The starting design is an antibody Fv modelled against a TNase-like domain-containing protein from Rhodobacterales, where it sits mostly on loops rich in arginine and lysine. All structures here are predictions, and every change in binding is computed from them rather than measured.

Target: MYLIDGDTADVGNDRFRLVGYDTPETYKPRCRYEKALGDEATRRARQLVREAGTVEFIVLPGRDKYGRGLARIFLHGHDLGSILISEGLARPYRGGRRQSWCG

Starting design: VH: QVQLVQSGAEVKKPGASVKVSCKGSGYTFTDPVMHWVRQAPGQRLEWIGEIDSDSGEARYNQKFKGRVTLTVDISASTAYMELSSLRSEDTAVYYCAREDEDTEIVDIWGQGTLVTVSS VL: DVVMTQSPLSLPVTPGEPASISCRSSQSYDPDTLGFALNWYLQKPGQSPQLLIYGVSYRFSGVPDRFSGSGSGTDFTLKISRVEAEDVGVYYCMQDSRESITFGQGTKVEIK

In silico complex, binder last:
């Protein structure tokens, strides 16, 4: 398993959207703050997974509009998304327009 | 079962406004985004805009130059599209369509509402 | 905006024979950058559009396996392996990007 960014993971040849949260964009960010926060979210997510040692990768049914799988990651019972949200590195996300990180 | 039911056909004169409703059932109305799309006779489908059914925040196709307003009434599980300053070229079937919150796929469409603008 | 161009615009078919519809985008699809998503819809006579294919190649729930989608880059194809009478209608490709949603012109499939 490899985290592409804070809310996207690759497992083998499959790419997964980690549902329930949104991290700032790192590939084509709208501002420097978004890039910086997105990079930090990515580093933190990778650190949390590494420090947990063993993680639970839960595949959900279906695929998103890009054909990616849907999943959640739990670190000893704690949702990765919830941890990142509590640290200010992600926001809850249930679809629709994403809030700007650029203010 | 997921279903979108729209208000009935409307006949309007140029310069008037029309408000089309779209009632959702069989899902949590505040979770998905609602899209609006129209189809004039002999023309391709044309995206009008989208609205977040929870926050009420909307985004519009620039072609409509501020003539469109999208709203929601959460208590009624209903989305609305209002088009003002109607012209004959606004004659079309107007559709609502939902975007699933997890997949972001536009999967379920309303039956359509014919709006006829004639003098 | 991403312009979607379908061909053919009219496709008369004989029941039991295959059909193929092309859709070309003005912007390249790259799954790694998630530039846009691609769907196919069928609008049967007198009905609203119904989703057939999403994510280029994934059949929506309840869609028969005679429908398949493929493509990459700017070129996308919907295939019907054996056309049935119930498959008549107008087929649309649709792109969904961060900026907008746009549709192809439609391809009218009818029994000859």
């Amino acid at each position: 398993m490899y985290l592409i960014d804070g809310d996207t993971a690759d497992v083998g040849n499959d790419r997964f959207r980690l549902v329930g949260y949104d991290t700032p964009e790192t590939y084509k960010p709208r501002c420097r703050y978004e890039k910086a926060l997105g990079d930090e979210a990515t580093r933190r997510a990778r650190q949390l997974v590494r420090e947990a040692g063993t993680v639970e990768f839960i595949v959900l049914p279906g695929r998103d509009k890009y054909g990616r799988g849907l999943a959640r990651i739990f670190l000893h019972g704690h949702d990765l998304g919830s941890i990142l949200i509590s640290e200010g590195l992600a926001r809850p996300y249930r679809g629709g327009r994403r809030q700007s990180w650029c203010g | 079962q997921v279903q979108l039911v729209q208000s009935g056909a409307e006949v309007k004169k140029p310069g008037a406004s029309v408000k089309v409703s779209c009632k959702g059932s069989g899902y949590t109305f505040t979770d998905p985004v609602m899209h609006w799309v129209r189809q004039a006779p002999g023309q391709r489908l044309e995206w009008i805009g989208e609205i977040d059914s929870d926050s009420g925040e909307a985004r519009y196709n620039q072609k409509f130059k501020g003539r469109v307003t999208l709203t929601v009434d959460i208590s009624a599980s209903t989305a609305y599209m209002e088009l003002s300053s109607l012209r004959s070229e606004d004659t079309a079937v107007y559709y609502c369509a939902r975007e699933d919150e997890d997949t972001e796929i536009v999967d379920i469409w309303g039956q359509g509402t014919l709006v006829t603008v004639s003098s | 905006d991403v312009v979607m161009t379908q061909s053919p615009l009219s496709l008369p078919v004989t029941p039991g024979e295959p059909a193929s519809i092309s859709c070309r985008s003005s912007q390249s699809y790259d799954p790694d950058t998630l530039g846009f998503a691609l769907n196919w819809y069928l609008q049967k006579p007198g009905q609203s559009p119904q989703l057939l294919i999403y994510g280029v190649s994934y059949r929506f729930s309840g869609v028969p396996d005679r429908f398949s989608g493929s493509g990459s880059g700017t070129d996308f194809t919907l295939k019907i392996s054996r056309v049935e009478a119930e498959d008549v209608g107008v087929y649309y490709c649709m792109q969904d990007s961060r900026e907008s949603i746009t549709f192809g012109q439609g391809t009218k499939v009818e029994i000859k």

Binder residues carry H: or L: for the heavy or light chain, each numbered sequentially, and target residues have no prefix. CDR-H3 and the light chain surround Lys65, which forms salt bridges with H:Glu104 and L:Asp96. H:Asp54 pairs with Arg94, while L:Leu34 rests against Tyr66 and Arg68. Each round modifies the incumbent, the best design so far.

## Round 1

With glutamine in place of H:Glu104 and aspartate in place of L:Gly35, the design ranks far higher and becomes the incumbent. H:Gln104 gives up the Lys65 salt bridge and a hydrogen bond to Tyr93, but still lies against both and adds Gly95. L:Asp35 only grazes Lys28, and H:Glu101 gains a salt bridge to Arg94. A neutral amide may be easier to bury than a carboxylate, though neither substitution is tested alone.

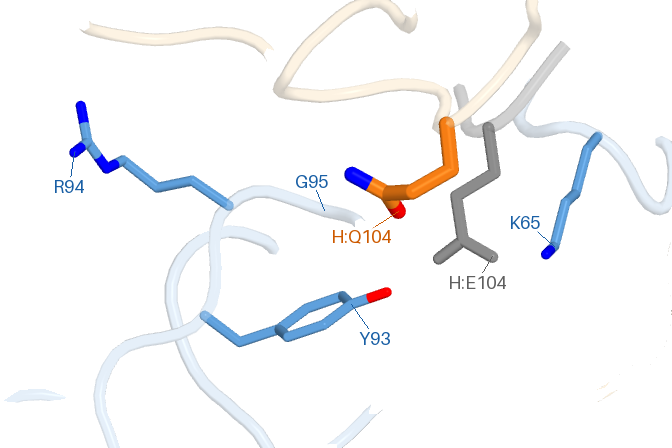
Glutamine (orange) in place of H:Glu104 (gray), with the target's Lys65, Tyr93, Arg94 and Gly95 in blue. In every panel, a dashed line is a polar contact in that particular model; the text goes by what most predictions agree on, which may be fewer bonds.

## Round 2

Valine in place of H:Ile105 and aspartate in place of L:Ser97 are predicted to destabilize the complex greatly. Valine keeps Lys65 but no longer reaches Asp64. Arg97 loses both its hydrogen bond to the L:Ser97 backbone and its salt bridge to H:Glu50, which may be the greater cost.

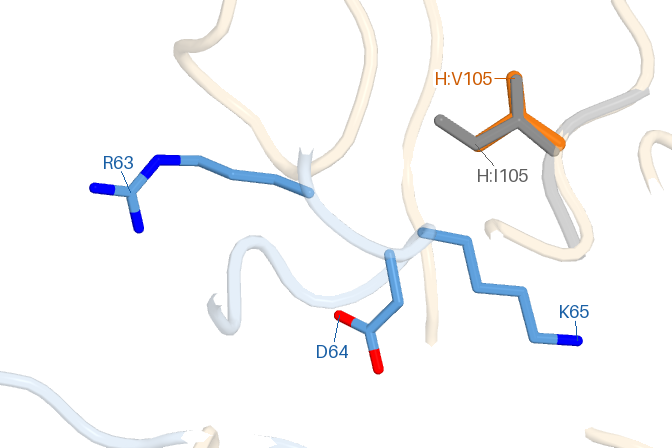
Valine in place of H:Ile105, with Arg63, Asp64 and Lys65.

## Round 3

Asparagine in place of H:Asp52 and aspartate in place of L:Arg98 rank higher, and both carry forward. H:Asn52 hydrogen-bonds to the Gly95 backbone, where aspartate had no lasting contact. The light-chain charge reversal turns a likely repulsion from Arg30 into a salt bridge. Either could account for the gain.

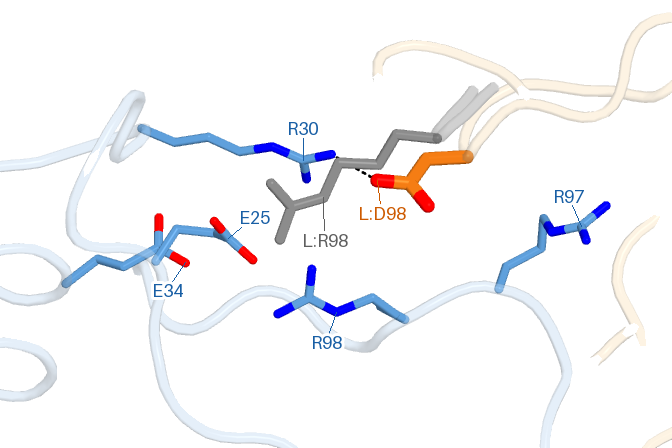
Aspartate in place of L:Arg98, with Glu25, Arg30, Arg97 and Arg98.

## Round 4

A variant with glutamine in place of H:Glu50 and tyrosine in place of H:Ile105 ranks lower. Glutamine keeps the hydrogen bond to the Arg97 backbone but lacks the charge for the salt bridge. Tyrosine touches Lys65 but not Asp64, and L:Asp98 parts from Arg30. Losing two charge pairs plausibly explains the drop.

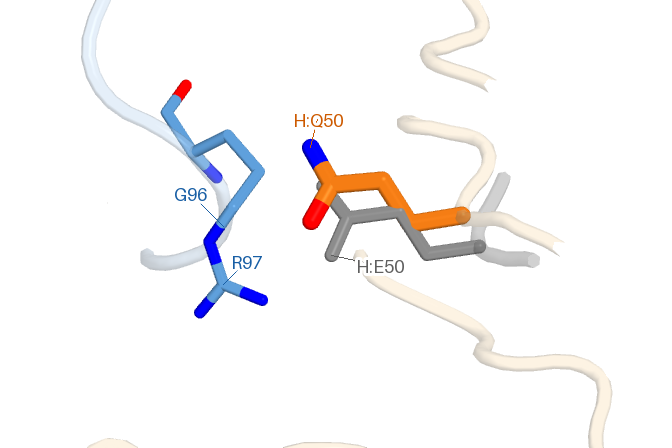
Glutamine in place of H:Glu50, with Gly96 and Arg97.

## Round 5

Tyrosine in place of H:Ile105, arginine in place of L:Asp30 and glutamate in place of L:Gly55 together rank far lower. The variant cannot be placed reliably, so only the old contacts offer clues. L:Gly55 shares a backbone hydrogen bond with Lys65, perhaps leaving little room for a side chain, and the arginine would bring positive charge near Lys28.

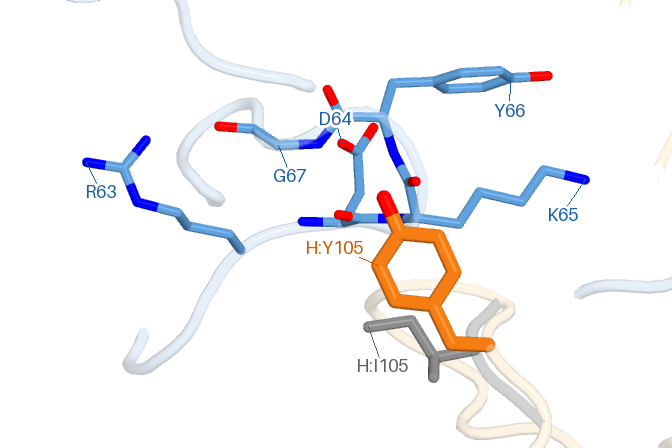
Tyrosine in place of H:Ile105, laid onto the incumbent's pose beside Arg63 through Gly67.

## Round 6

Putting tryptophan in place of H:Glu99 and glycine in place of L:Asp96 is predicted to destabilize the complex severely. No dependable pose emerges. In the incumbent, H:Glu99 hydrogen-bonds to the Gly96 backbone and L:Asp96 pairs with both Lys65 and Arg97. Tryptophan probably crowds the first site, while glycine leaves the second without its charge.

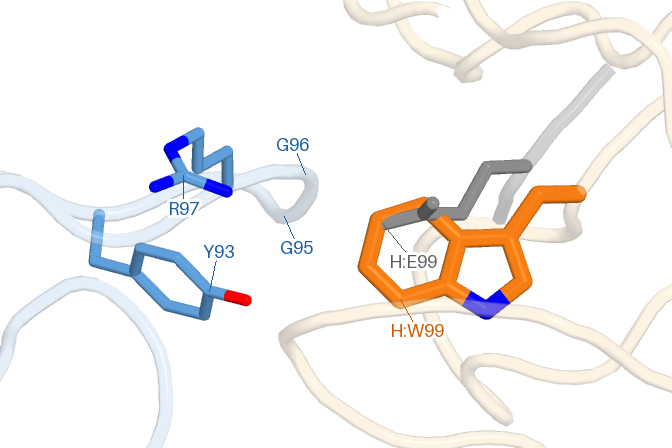
Tryptophan in place of H:Glu99, with Tyr93, Gly95, Gly96 and Arg97.

## Round 7

With valine in place of H:Glu101, glutamate in place of H:Gln104 and asparagine in place of L:Tyr58, the design ranks much lower. H:Glu104 forms salt bridges with Lys65 and Arg98, but valine forfeits the one to Arg94. Asparagine only brushes Arg63 and Gly67, where the tyrosine ring lay, and heavy-chain packing on Gly96 and Arg97 loosens. The new charge pairs apparently cannot compensate.

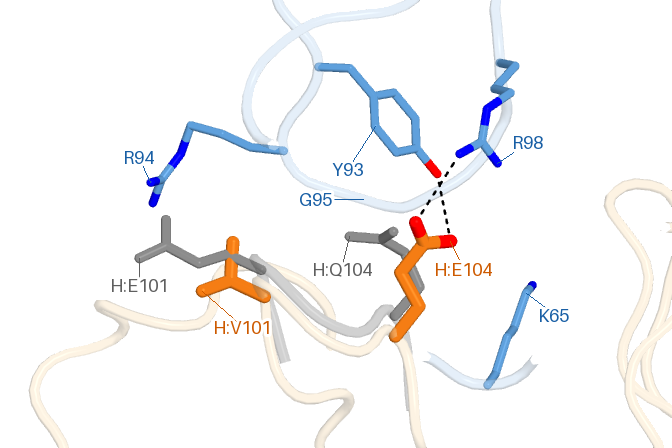
Glutamate in place of H:Gln104 and valine in place of H:Glu101, with Lys65, Tyr93, Arg94 and Arg98.

## Round 8

Leucine in place of H:Glu50, valine in place of L:Leu34 and histidine in place of L:Phe36 rank far lower. The pose is uncertain, but leucine cannot reproduce glutamate's polar bonds to Arg97, and the shorter valine may fit Tyr66 and Arg68 less well. L:Phe36 had only marginal contact with Tyr66.

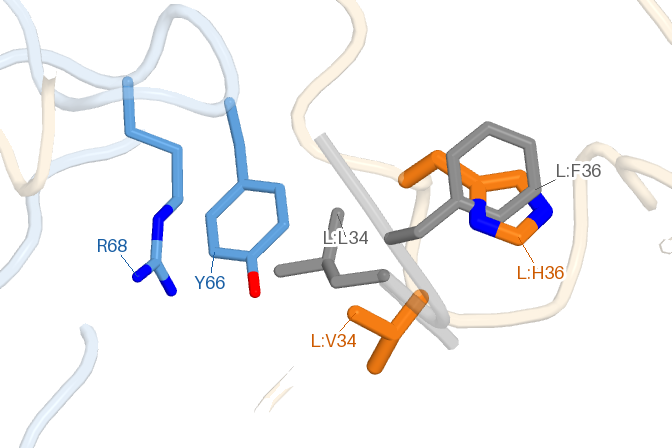
Valine in place of L:Leu34 and histidine in place of L:Phe36, laid onto the incumbent's pose beside Tyr66 and Arg68.

## Round 9

Serine in place of H:His35, combined with tyrosine in place of H:Thr103, is predicted to destabilize the complex strongly. Serine loses a faint contact with Arg97. Where threonine met Arg63 and Asp64, tyrosine reaches Pro61, Gly62, Arg63 and Leu70, keeping the backbone bond to Lys65. Its bulk may unseat other residues, since H:Asn52, H:Ile105 and L:Tyr54 all lose contacts.

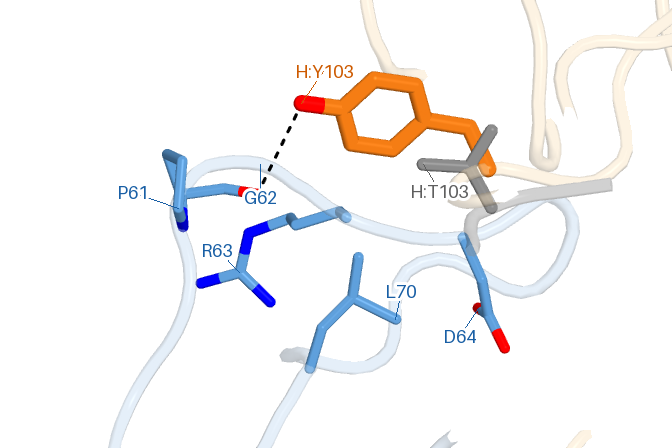
Tyrosine in place of H:Thr103, with Pro61 through Asp64 and Leu70.

## Round 10

Histidine in place of H:Val33, tryptophan in place of L:Tyr54 and tyrosine in place of L:Gly55 give a design that ranks far lower. Its placement is unresolved. All three enlarge residues already touching the target, so crowding is a likely cause: H:Val33 lies on Gly95 and Gly96, L:Tyr54 on Arg63 and Asp64, and L:Gly55 at the Lys65 backbone.

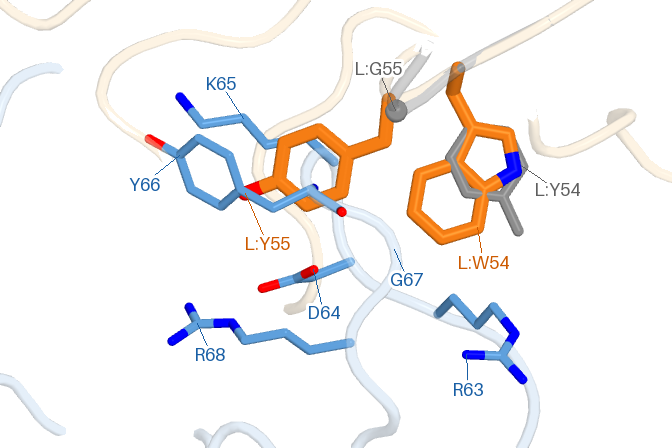
Tryptophan in place of L:Tyr54 and tyrosine in place of L:Gly55, laid onto the incumbent's pose beside Arg63 through Arg68.

## Round 11

Threonine in place of H:Glu50 and tyrosine in place of L:Gly55 also rank much lower. There is again no trustworthy pose. Threonine cannot form the Arg97 salt bridge, and tyrosine may obstruct the backbone approach to Lys65, but the effects cannot be separated.

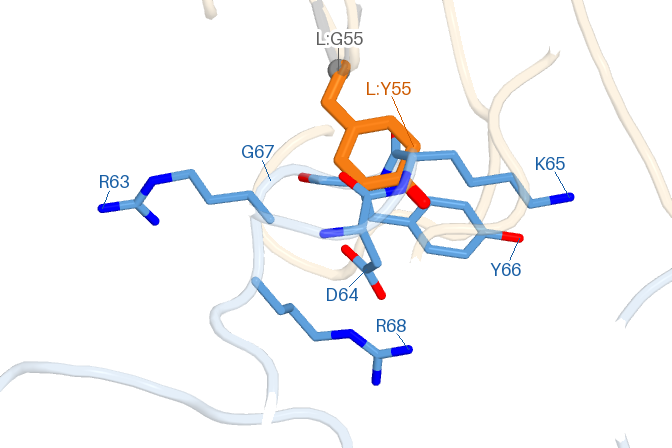
Tyrosine in place of L:Gly55, laid onto the incumbent's pose beside Arg63 through Arg68.

## Round 12

Tyrosine in place of H:Asp54, valine in place of L:Leu34 and glutamate in place of L:Tyr58 are predicted to destabilize the complex greatly. The new contacts are too uncertain to read. The variant removes an acidic partner of Arg94 and trims the nonpolar surface facing Arg63 and Tyr66 through Arg68, and either could hurt.

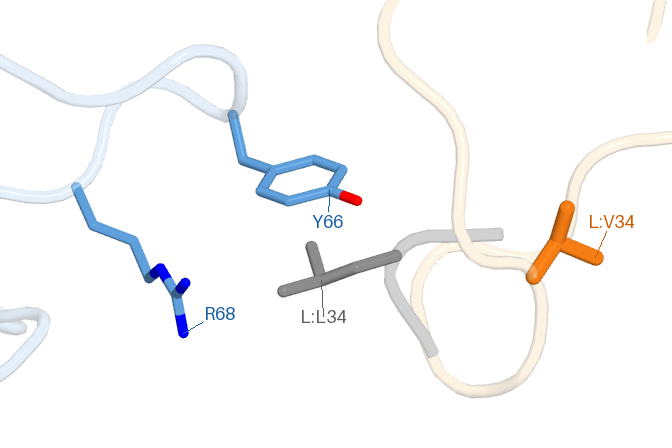
Valine in place of L:Leu34, laid onto the incumbent's pose beside Tyr66 and Arg68.

## Round 13

Glutamate in place of H:Asp54, threonine in place of H:Ser55 and leucine in place of H:Ile105 are predicted to stabilize the complex, giving a new incumbent. The longer acid keeps the Arg94 salt bridge, and threonine, like serine, makes no consistent contact. Leucine holds Lys65 but leaves Asp64, and H:Asn52 loses its bond to Gly95. These contacts do not explain the gain.

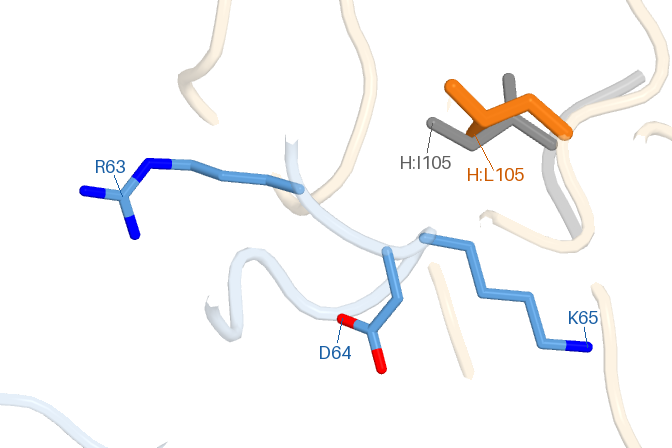
Leucine in place of H:Ile105, with Arg63, Asp64 and Lys65.

## Round 14

With tyrosine in place of L:Asp30 and glutamate in place of L:Leu34, the design ranks about level, and the incumbent stays. Lys28 loses its salt bridge to L:Asp30 but finds L:Asp35. L:Glu34 keeps leucine's packing and pairs with Arg68 and Arg98, although it sits near the like-charged Glu25. Gains and costs may cancel.

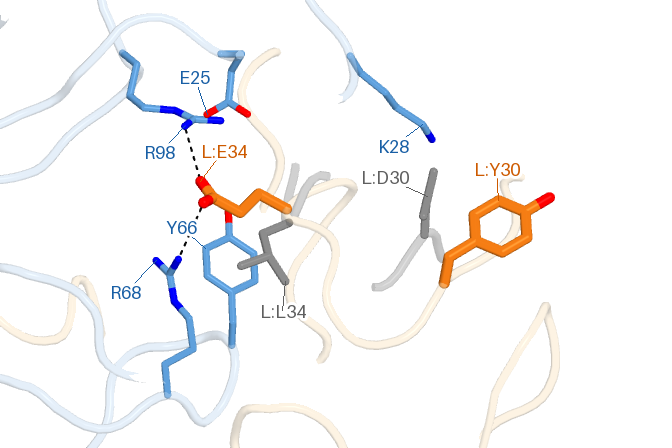
Glutamate in place of L:Leu34 and tyrosine in place of L:Asp30, with Glu25, Lys28, Tyr66, Arg68 and Arg98.

## Round 15

Tyrosine in place of H:Asp102, glycine in place of H:Gln104 and glycine in place of L:Phe36 leave the ranking essentially unchanged and are not kept. Unlike the loosely placed aspartate, tyrosine settles against Val19 and Leu60 and hydrogen-bonds to Arg72. That may offset the loss of glutamine's packing on Lys65, Tyr93 and Gly95. L:Gly36 skims Tyr66, as phenylalanine did.

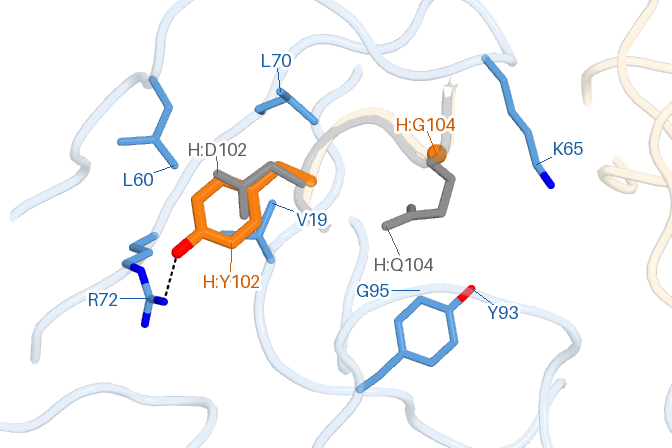
Tyrosine in place of H:Asp102 and glycine in place of H:Gln104, with Val19, Leu60, Lys65, Arg72 and Tyr93.

## Round 16

Serine in place of H:Val33, glutamine in place of H:Glu101 and arginine in place of H:Thr103 rank far lower. Serine loses most of valine's contact with Gly95 and Gly96, glutamine drops the Arg94 salt bridge, and H:Glu50 loses its bond to the Arg97 backbone. Arginine gains a hydrogen bond to the Arg63 backbone, but its charge probably suits this basic surface poorly.

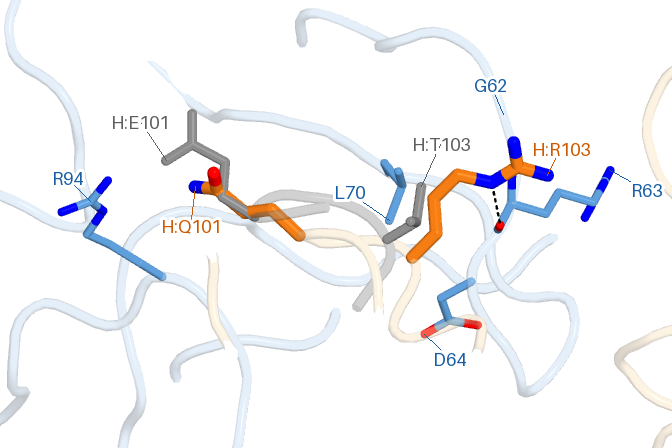
Arginine in place of H:Thr103 and glutamine in place of H:Glu101, with Arg63, Asp64 and Arg94.

## The resulting design

The best design is the incumbent from round 13, which also carries the substitutions of rounds 1 and 3. It ranks far higher than the start, and its interface is predicted with confidence.

Final design: VH: QVQLVQSGAEVKKPGASVKVSCKGSGYTFTDPVMHWVRQAPGQRLEWIGEINSETGEARYNQKFKGRVTLTVDISASTAYMELSSLRSEDTAVYYCAREDEDTQLVDIWGQGTLVTVSS VL: DVVMTQSPLSLPVTPGEPASISCRSSQSYDPDTLDFALNWYLQKPGQSPQLLIYGVSYRFSGVPDRFSGSGSGTDFTLKISRVEAEDVGVYYCMQDSDESITFGQGTKVEIK

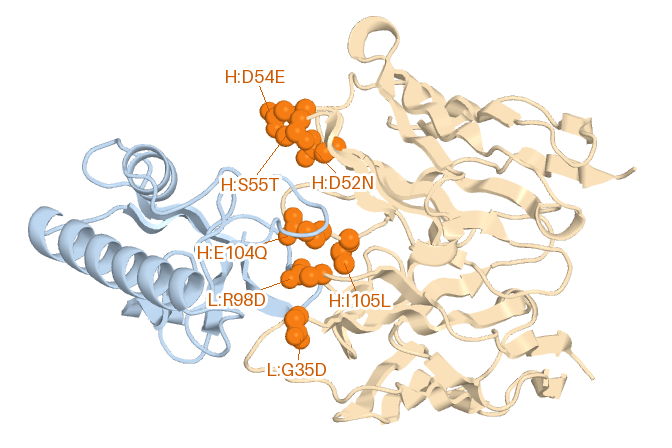
The final complex, with the target pale blue, the binder pale orange and side chains that differ from the start as orange spheres.

The predictions favor acidic side chains facing the target's basic loops: H:Glu50, H:Glu99 and L:Asp96 around Arg97, H:Glu101 and an acid at H:54 beside Arg94, and aspartate at L:98 near Arg30 and Arg98. More acid is not always preferred. At Lys65, which already pairs with L:Asp96, the higher-ranking designs have a neutral residue at H:104.

They also favor a close fit, with valine at H:33 against Gly95 and Gly96, threonine at H:103 and glycine at L:55 on the Lys65 backbone, leucine or isoleucine at H:105, and tyrosines at L:54 and L:58 against Arg63. Positions L:30, L:34, L:36 and H:102 accept some combinations of changes without predicted gain.

Because substitutions always come in groups here, each preference is an inference. The clearest things to avoid are removing the acids at Arg94 and Arg97 and adding bulk where the binder meets the target's backbone.